# Reading a nanobody interface with sarcosine oxidase subunit gamma

The starting design is a 116-residue nanobody that sits across helices and loops of its target, sarcosine oxidase subunit gamma from Alphaproteobacteria. Every structure and binding verdict here comes from computation, not experiment.

Target sequence: MDAPASAGDWRYTAQGGRSEATFWGQGERPMMRLRCPADRRGVILSLPESGLPRPLVTIRTETTTRTLAMQPAGGEMILALGTEDALLDAMALSKGRFAVETQGLPPLIVPSWAEISRVIEDCR

Starting nanobody: EVQLVESGGGLVQPGRSLTLSCAASGFTISDNLMGWYRQAPGKQRELVAAISSDYTRYADSVKGRFTISRDNAKNSIYLQMNSLRPEDTALYYCAAIDESKNRIYWGQGTQVTVSS

A model of the two together, with the target as the first chain:
């Protein structure tokens, strides 16, 4: 948590009843994505492919640590969180930033910004 | 059972102040992340302010005007709203994030209307 945030910015887009917050790293590389699909059944977290078939991701905030399994989908790794999952709020309301530690990928320290909260509330 | 009960809403003129209260029962707030959200008619619900054990966070639109606070002895959180504007008109909800049970509890909401 004390490590500096990874270089990059969150950007929010909304179109066609879908919304998305993407953390864009250096060189316009998408490093993490939260999406609310049009049917609003869950919030989808996407990360780059790790090279592992079912990597574990650990999300560390100021208040909680959760380890979850991801699965491959379309050239990235995804997991779904229920729209009322408290981890979503822990990420959005974290003090400044939270950590995303994925097997097979470098650790990511992302800022916790309004874009994340927007996507979560779009799905609720 | 867990309940969050908001109070303190009302009709006020622009520039005035209100204090919202949220009393929790069946749930101890002291170790948990709490927040105020608001929803205007036809709009999505948005975060207004959040409080944890050692920090607070505010939406950009309310920074400098709103203050969230917690009274653990009364098991309550508060939102002091100063310099109210018509765009602050909304139903205001208290939320408690219980990470140990992976649950979010919502209050019923209290209406704040800012109008001439």
């Amino acid at each position: 948590m004390d490590a500096p945030a990874s270089a990059g910015d969150w950007r929010y887009t909304a179109q066609g009843g879908r919304s998305e917050a993407t953390f864009w790293g250096q060189g316009e590389r998408p490093m993490m994505r939260l999406r609310c699909p049009a049917d609003r059944r869950g919030v989808i977290l996407s990360l780059p492919e790790s090279g592992l078939p079912r990597p574990l991701v650990t999300i560390r905030t100021e208040t909680t640590t959760r380890t979850l399994a991801m699965q491959p989908a379309g050239g990235e790794m995804i997991l779904a969180l229920g729209t009322e999952d408290a981890l979503l709020d822990a990420m959005a309301l974290s003090k400044g930033r939270f950590a995303v530690e994925t097997q097979g990928l470098p650790p990511l320290i992302v800022p916790s910004w309004a874009e994340i909260s927007r996507v979560i509330e779009d799905c609720r | 059972e867990v309940q969050l009960v908001e109070s303190g809403g009302g009709l006020v003129q622009p520039g005035r102040s209100l204090t919202l209260s949220c009393a929790a029962s069946g749930f101890t707030i002291s170790d948990n992340l709490m927040g105020w959200y608001r929803q205007a008619p036809g709009k999505q619900r948005e975060l207004v302010a959040a409080i944890s054990s050692d920090y607070t966070r505010y939406a950009d639109s309310v920074k400098g005007r709103f203050t969230i606070s917690r009274d653990n002895a009364k098991n309550s959180i508060y939102l002091q709203m100063n310099s109210l504007r018509p765009e602050d008109t909304a139903l205001y909800y208290c939320a408690a994030i219980d990470e140990s049970k992976n649950r979010i509890y919502w209050g019923q909401g209290t209406q704040v209307t800012v109008s001439s």

Numbering runs sequentially along each chain, not by an antibody scheme. Binder L33, L47 and A50 gather around target L93, while CDR2 hydrogen-bonds to the neighboring backbone. CDR3 lies against target T63, T64 and the stretch from E84 to D89, and binder R45 forms a salt bridge with target E121.

## N32Y

Binder N32, in CDR1, has no steady contact with the target. Would dropping N32Y from the panel mean missing a better binder?

No, predicted binding declines. The mutant cannot be placed confidently on the target, and the contacts do not explain why.

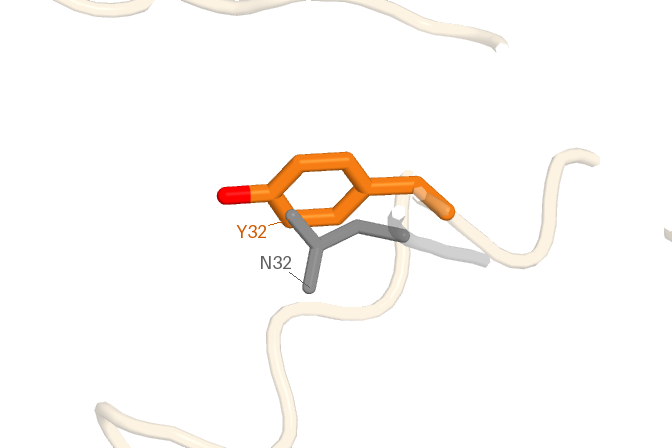
N32Y, with the old side chain gray and the new one orange; target residues, blue in close-ups, are too distant to appear here. Dashes in these pictures mark polar contacts in a single prediction; the discussion ignores those that don't recur across predictions.

## A50M

In CDR2, A50 rests against target L93. Is A50M neutral as far as binding goes?

No, it is predicted to be detrimental. No reliable pose emerges, perhaps because methionine needs more room than the space beside target L93 allows.

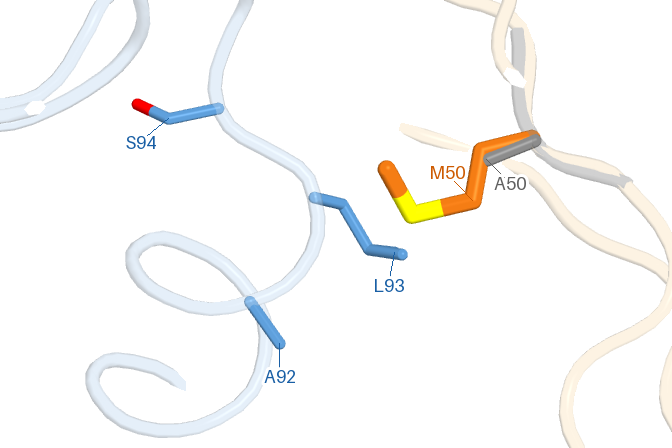
A50M laid onto the earlier design's pose, beside target A92, L93 and S94.

## N102K

N102, in CDR3, touches target D85 and hydrogen-bonds to it and to the backbone of target A86. Which binds more strongly, N102K or the current lead?

The lead, still the starting design, is predicted to be stronger. The mutant's pose is uncertain. Despite the nearby acid, lysine may be too long to reproduce the amide's close hydrogen bonds.

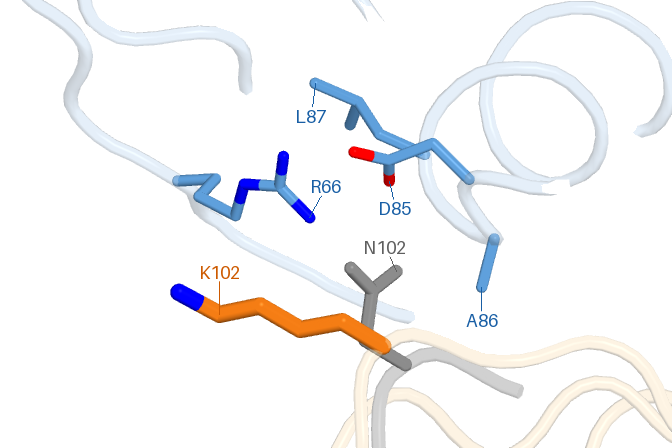
N102K with target R66, D85, A86 and L87.

## R57K

R57, in CDR2, hydrogen-bonds to the backbone of target S94 and to both backbone and side chain of target S112. What does R57K do to binding?

Predicted binding becomes far stronger, and this mutant becomes the current lead. K57 keeps those bonds, adds one to the backbone of target A92 and touches target L93. Its compact charged tip probably fits among the backbone carbonyls better than arginine's broad one. Elsewhere, binder W106 gains a hydrogen bond to target E84, while binder Q44 loses one to target D122.

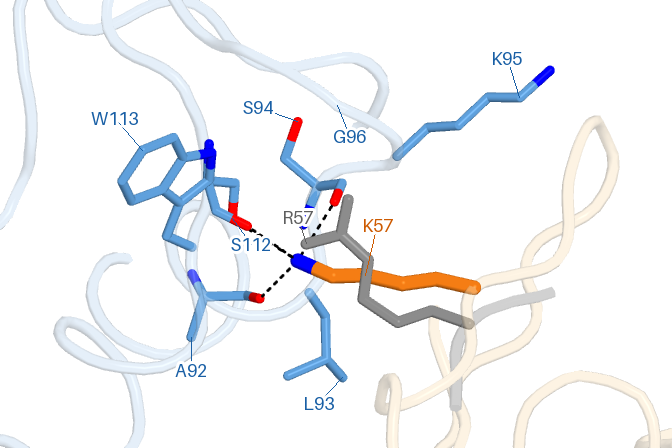
R57K among target residues including A92, L93, S94 and S112.

## A50S

A50S adds a hydroxyl to the CDR2 alanine that touches target L93. Is the mutation affinity-enhancing, affinity-reducing or neutral?

It is computed to be strongly affinity-reducing. S50 still touches target L93 and hydrogen-bonds to its backbone, but binder W106 loses its bond to target E84. The new bond may not repay the cost of burying a polar group.

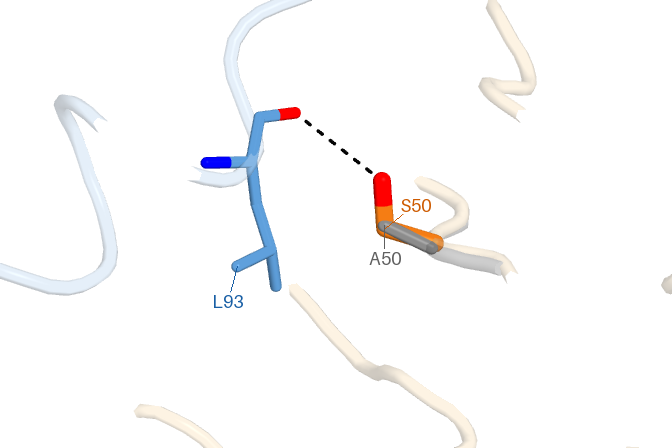
A50S beside target L93.

## Y55F

Y55, in CDR2, lies against target E62, S94 and K95 and hydrogen-bonds to the backbone of target L93. With Y55F, would the complex be more or less stable?

Much less stable, by prediction. F55 keeps the ring contacts but loses the backbone bond, suggesting that the hydroxyl anchors this loop. The bond from binder W106 to target E84 also disappears.

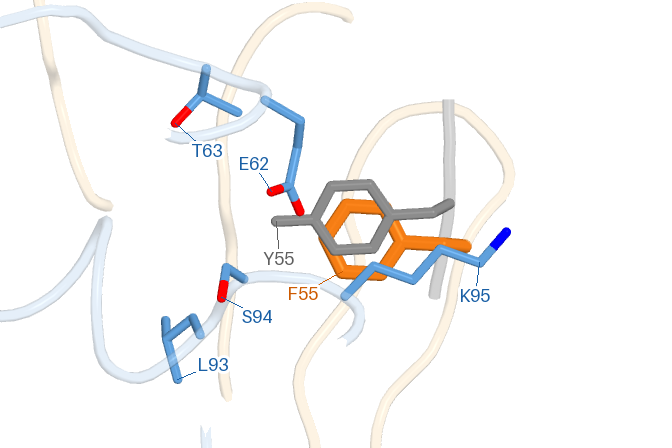
Y55F with target E62, T63, L93, S94 and K95.

## I104Y

I104, in CDR3, nestles against target E84 and D89. Would leaving out I104Y mean overlooking a better binder?

No, predicted binding falls sharply. The mutant has no dependable pose, possibly because the aromatic ring is too bulky for this spot.

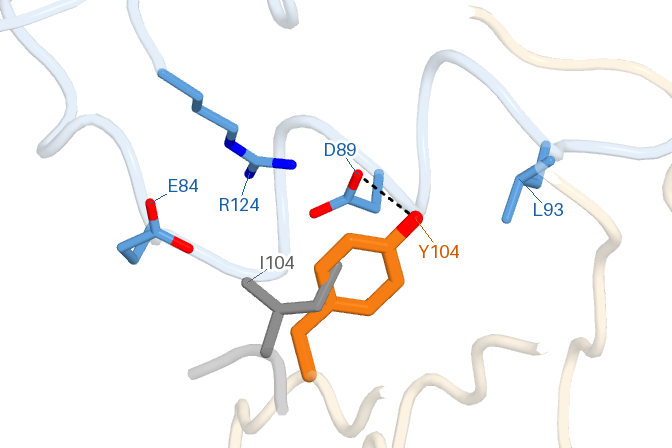
I104Y with target E84, D89, L93 and R124.

## I104L

I104L moves the branch point of the CDR3 side chain that meets target E84 and D89. Is this a neutral change?

No, modelled binding is weaker. L104 touches target D89 but no longer E84, which also loses its bond to binder W106. Since the side chains are equal in size, shape seems to matter.

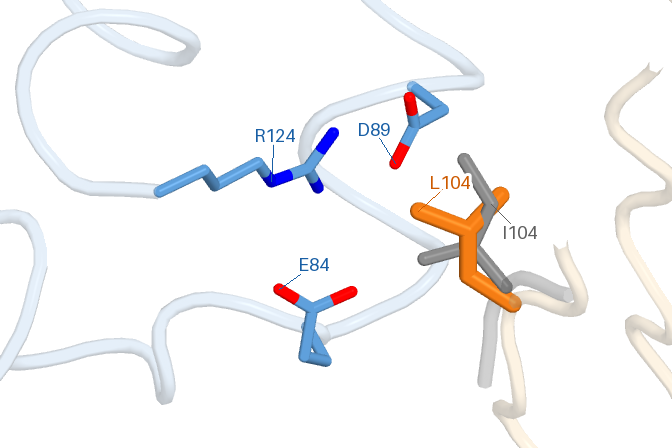
I104L beside target E84, D89 and R124.

## I104R

I104R puts a positive charge where the CDR3 isoleucine contacts the target acids E84 and D89. How does it rank against the current lead?

The lead is predicted to bind far more strongly. R104 forms salt bridges with both acids but also presses against the positively charged target R124. Hydrogen bonds from binder Y37 to target D89 and binder W106 to target E84 vanish. Repulsion and displaced bonds plausibly outweigh the salt bridges.

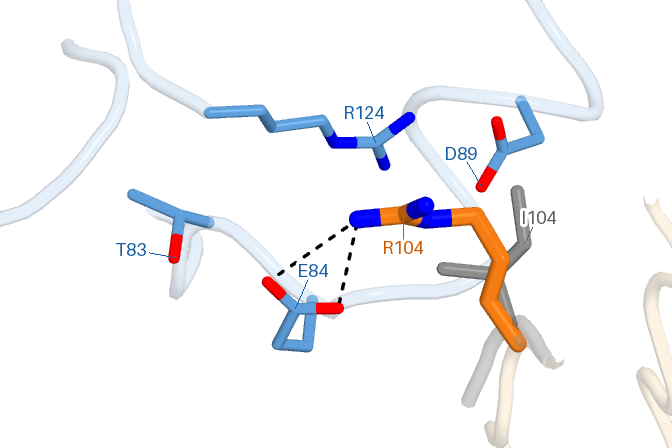
I104R with target T83, E84, D89 and R124.

## I97L

I97, in CDR3, leans on target A86 and D89. What consequence does I97L have for binding?

Predicted binding weakens. L97 keeps both contacts and also reaches target A90. Binder N102 now bonds to target A86 through its backbone instead of its side chain, and binder I104 gains a backbone bond to target E84. Leucine may nudge the loop into a less favorable fit.

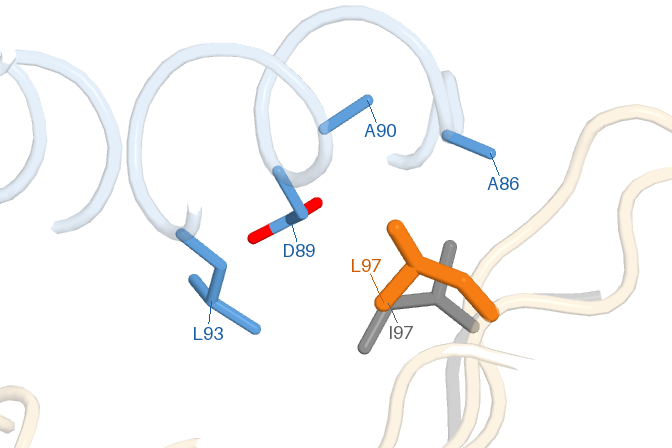
I97L with target A86, D89, A90 and L93.

## K57M

K57, in CDR2, hydrogen-bonds to target A92, S94 and S112 and touches target L93. Does K57M enhance affinity, reduce it or leave it alone?

It greatly reduces predicted affinity, leaving no trustworthy pose. Methionine has a similar shape but no side-chain hydrogen-bond donor, which likely leaves the target's carbonyls without a partner.

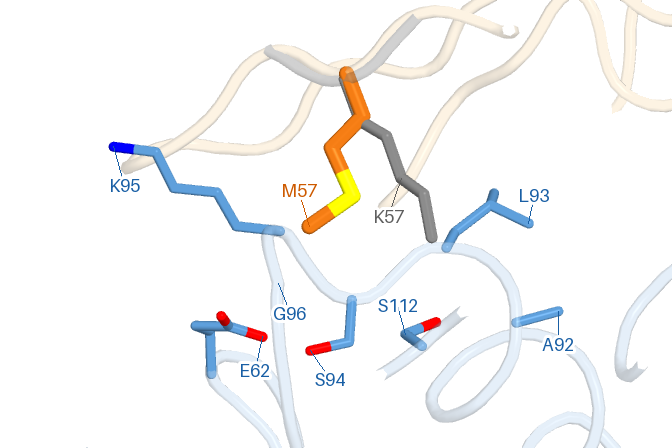
K57M laid onto the earlier design's pose, near target A92, L93, S94 and S112.

## L33V

L33, in CDR1, sits against target L93. If L33V went into the binder, would the complex gain or lose stability?

It is expected to lose a great deal. The mutant's placement is unresolved; valine may be too short to complete the nonpolar cluster around target L93.

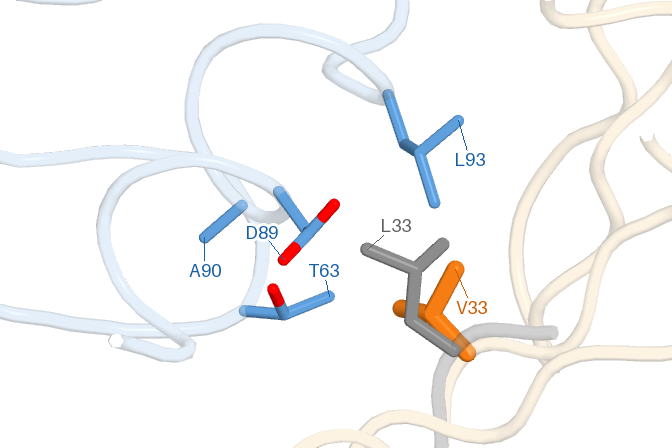
L33V with target T63, D89, A90 and L93.

## K57N

K57N substitutes a short amide for the CDR2 lysine bonded to target A92, S94 and S112. Would discarding it cost us a better binder?

No, computed binding declines. The nanobody adopts a different pose, with N57 touching target R54 and hydrogen-bonding to the backbone of target M70. Asparagine probably lacks the reach and charge to hold the original site.

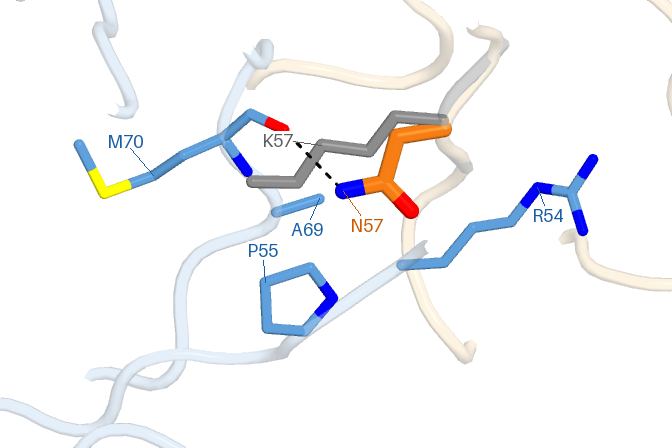
K57N with the old binder laid onto the new pose, near target R54, P55, A69 and M70.

## I97V

I97V trims a carbon from the CDR3 side chain touching target A86 and D89. Is the change neutral for binding?

No, it is predicted to be beneficial, and it joins R57K in the current lead. V97 touches target A86 but not D89. Binder I104 gains a backbone bond to target E84, while binder E99 loses its packing against target T64. That backbone bond also appears with I97L, so the smaller side chain is the likelier explanation, perhaps letting CDR3 settle.

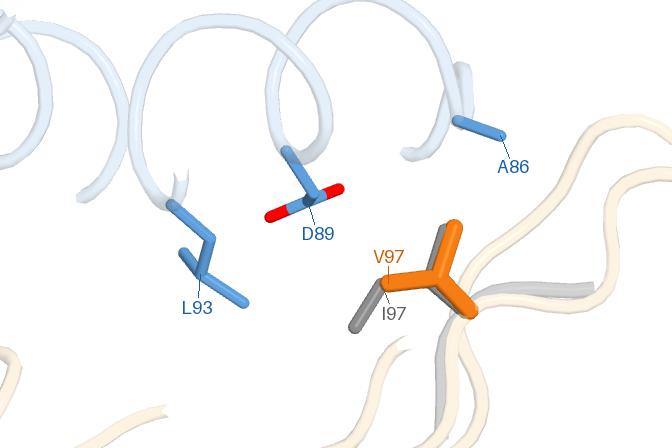
I97V beside target A86, D89 and L93.

## L33D

In the current lead, L33 of CDR1 contacts target T63 and L93. Which binds more strongly, that lead or L33D?

The lead does, by a wide predicted margin. The mutant yields no convincing pose. Aspartate is short and charged, presumably a poor neighbor for the target's leucine.

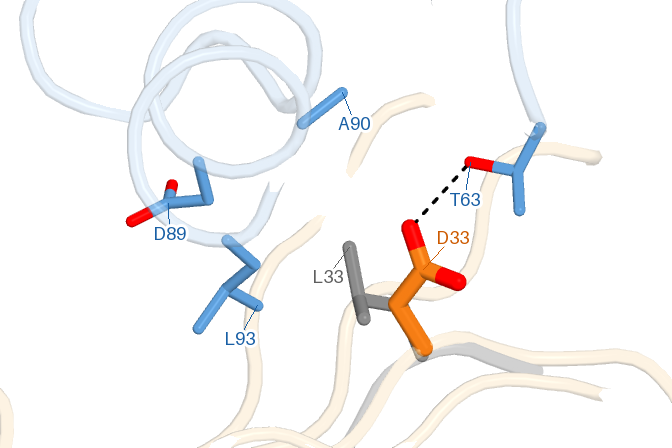
L33D with target T63, D89, A90 and L93.

## I104R alongside V97

I104, in CDR3, now has a backbone bond to target E84 as well as touching target E84 and D89. What does I104R do to binding in this setting?

Predicted binding becomes far weaker. R104 again forms salt bridges with both acids and crowds target R124. Binder V97 gains contact with target D89, but binder W106 loses its bond to target E84. The same charge conflict seems to apply.

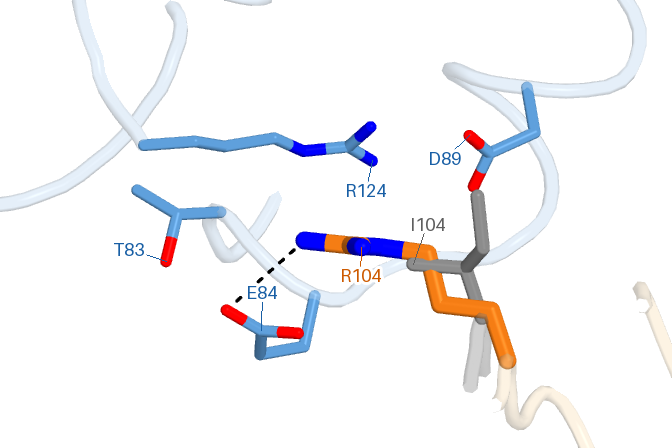
I104R among target T83, E84, D89 and R124.

## I104S

I104S places a small polar residue where the CDR3 isoleucine lies against target E84 and D89. Would you class it as enhancing, reducing or neutral?

It is modelled as sharply affinity-reducing. S104 retains the backbone bond to target E84 and hydrogen-bonds to target D89, but the packing is gone. A polar bond apparently cannot replace isoleucine's fit.

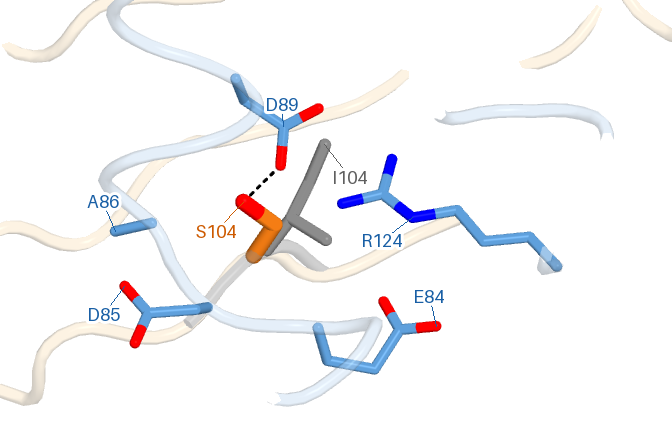
I104S with target E84, D85, A86, D89 and R124.

## S52G

S52, in CDR2, only grazes target T63. Would S52G make the complex more or less stable?

More stable, according to the prediction, so the mutation is carried forward. G52 has no steady target contact, and binder K57 loses its packing against target S94. The contacts do not explain the gain, though glycine might let the loop relax.

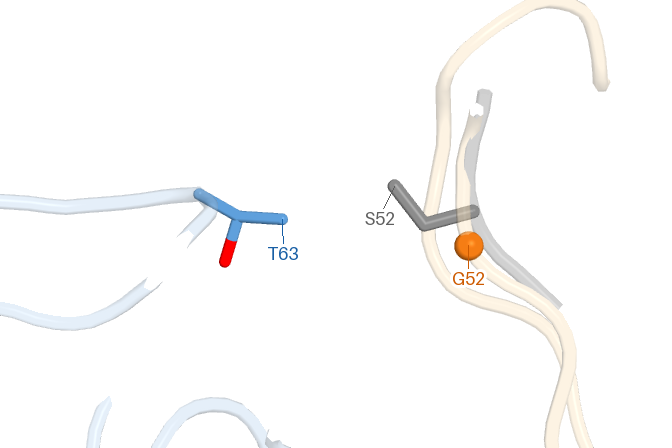
S52G near target T63.

## What this target wants from a binder

The best design overall combines S52G, R57K and I97V. It is predicted to bind far better than the start, and its interface is modelled with confidence.

Final nanobody: EVQLVESGGGLVQPGRSLTLSCAASGFTISDNLMGWYRQAPGKQRELVAAIGSDYTKYADSVKGRFTISRDNAKNSIYLQMNSLRPEDTALYYCAAVDESKNRIYWGQGTQVTVSS

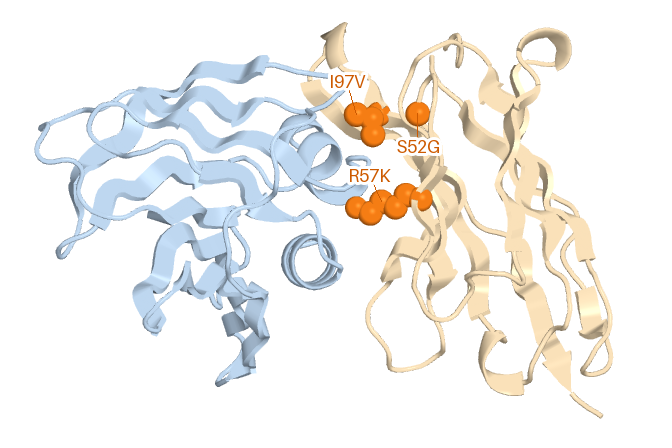
The final complex, with the target pale blue, the binder pale orange and the changes S52G, R57K and I97V as orange spheres.

The predictions favor a close nonpolar fit around target L93, with leucine at binder position 33 and alanine at 50. Shortening or charging the first, or making the second larger or polar, is disfavored. Next to this cluster, they favor donors that reach the target's backbone: the hydroxyl of binder Y55 and the amine of binder K57, which outranks arginine, methionine and asparagine. Glycine is preferred to serine at binder position 52.

In CDR3, the predictions favor valine at 97, asparagine at 102 and isoleucine at 104. The target surface here is acidic, yet lysine at binder position 102 and arginine at 104 both lower predicted affinity, the latter sitting close to target R124. The binder's framework adds contacts from Y37, Q44 and R45 to target E121, from L47 to target L93 and from W106 to target E84, although no mutant tests these directly.

Above all, the predictions argue against trading a well-fitting nonpolar side chain for an extra hydrogen bond or salt bridge: A50S, I104S and I104R each make such a bond, and each is predicted to bind far worse.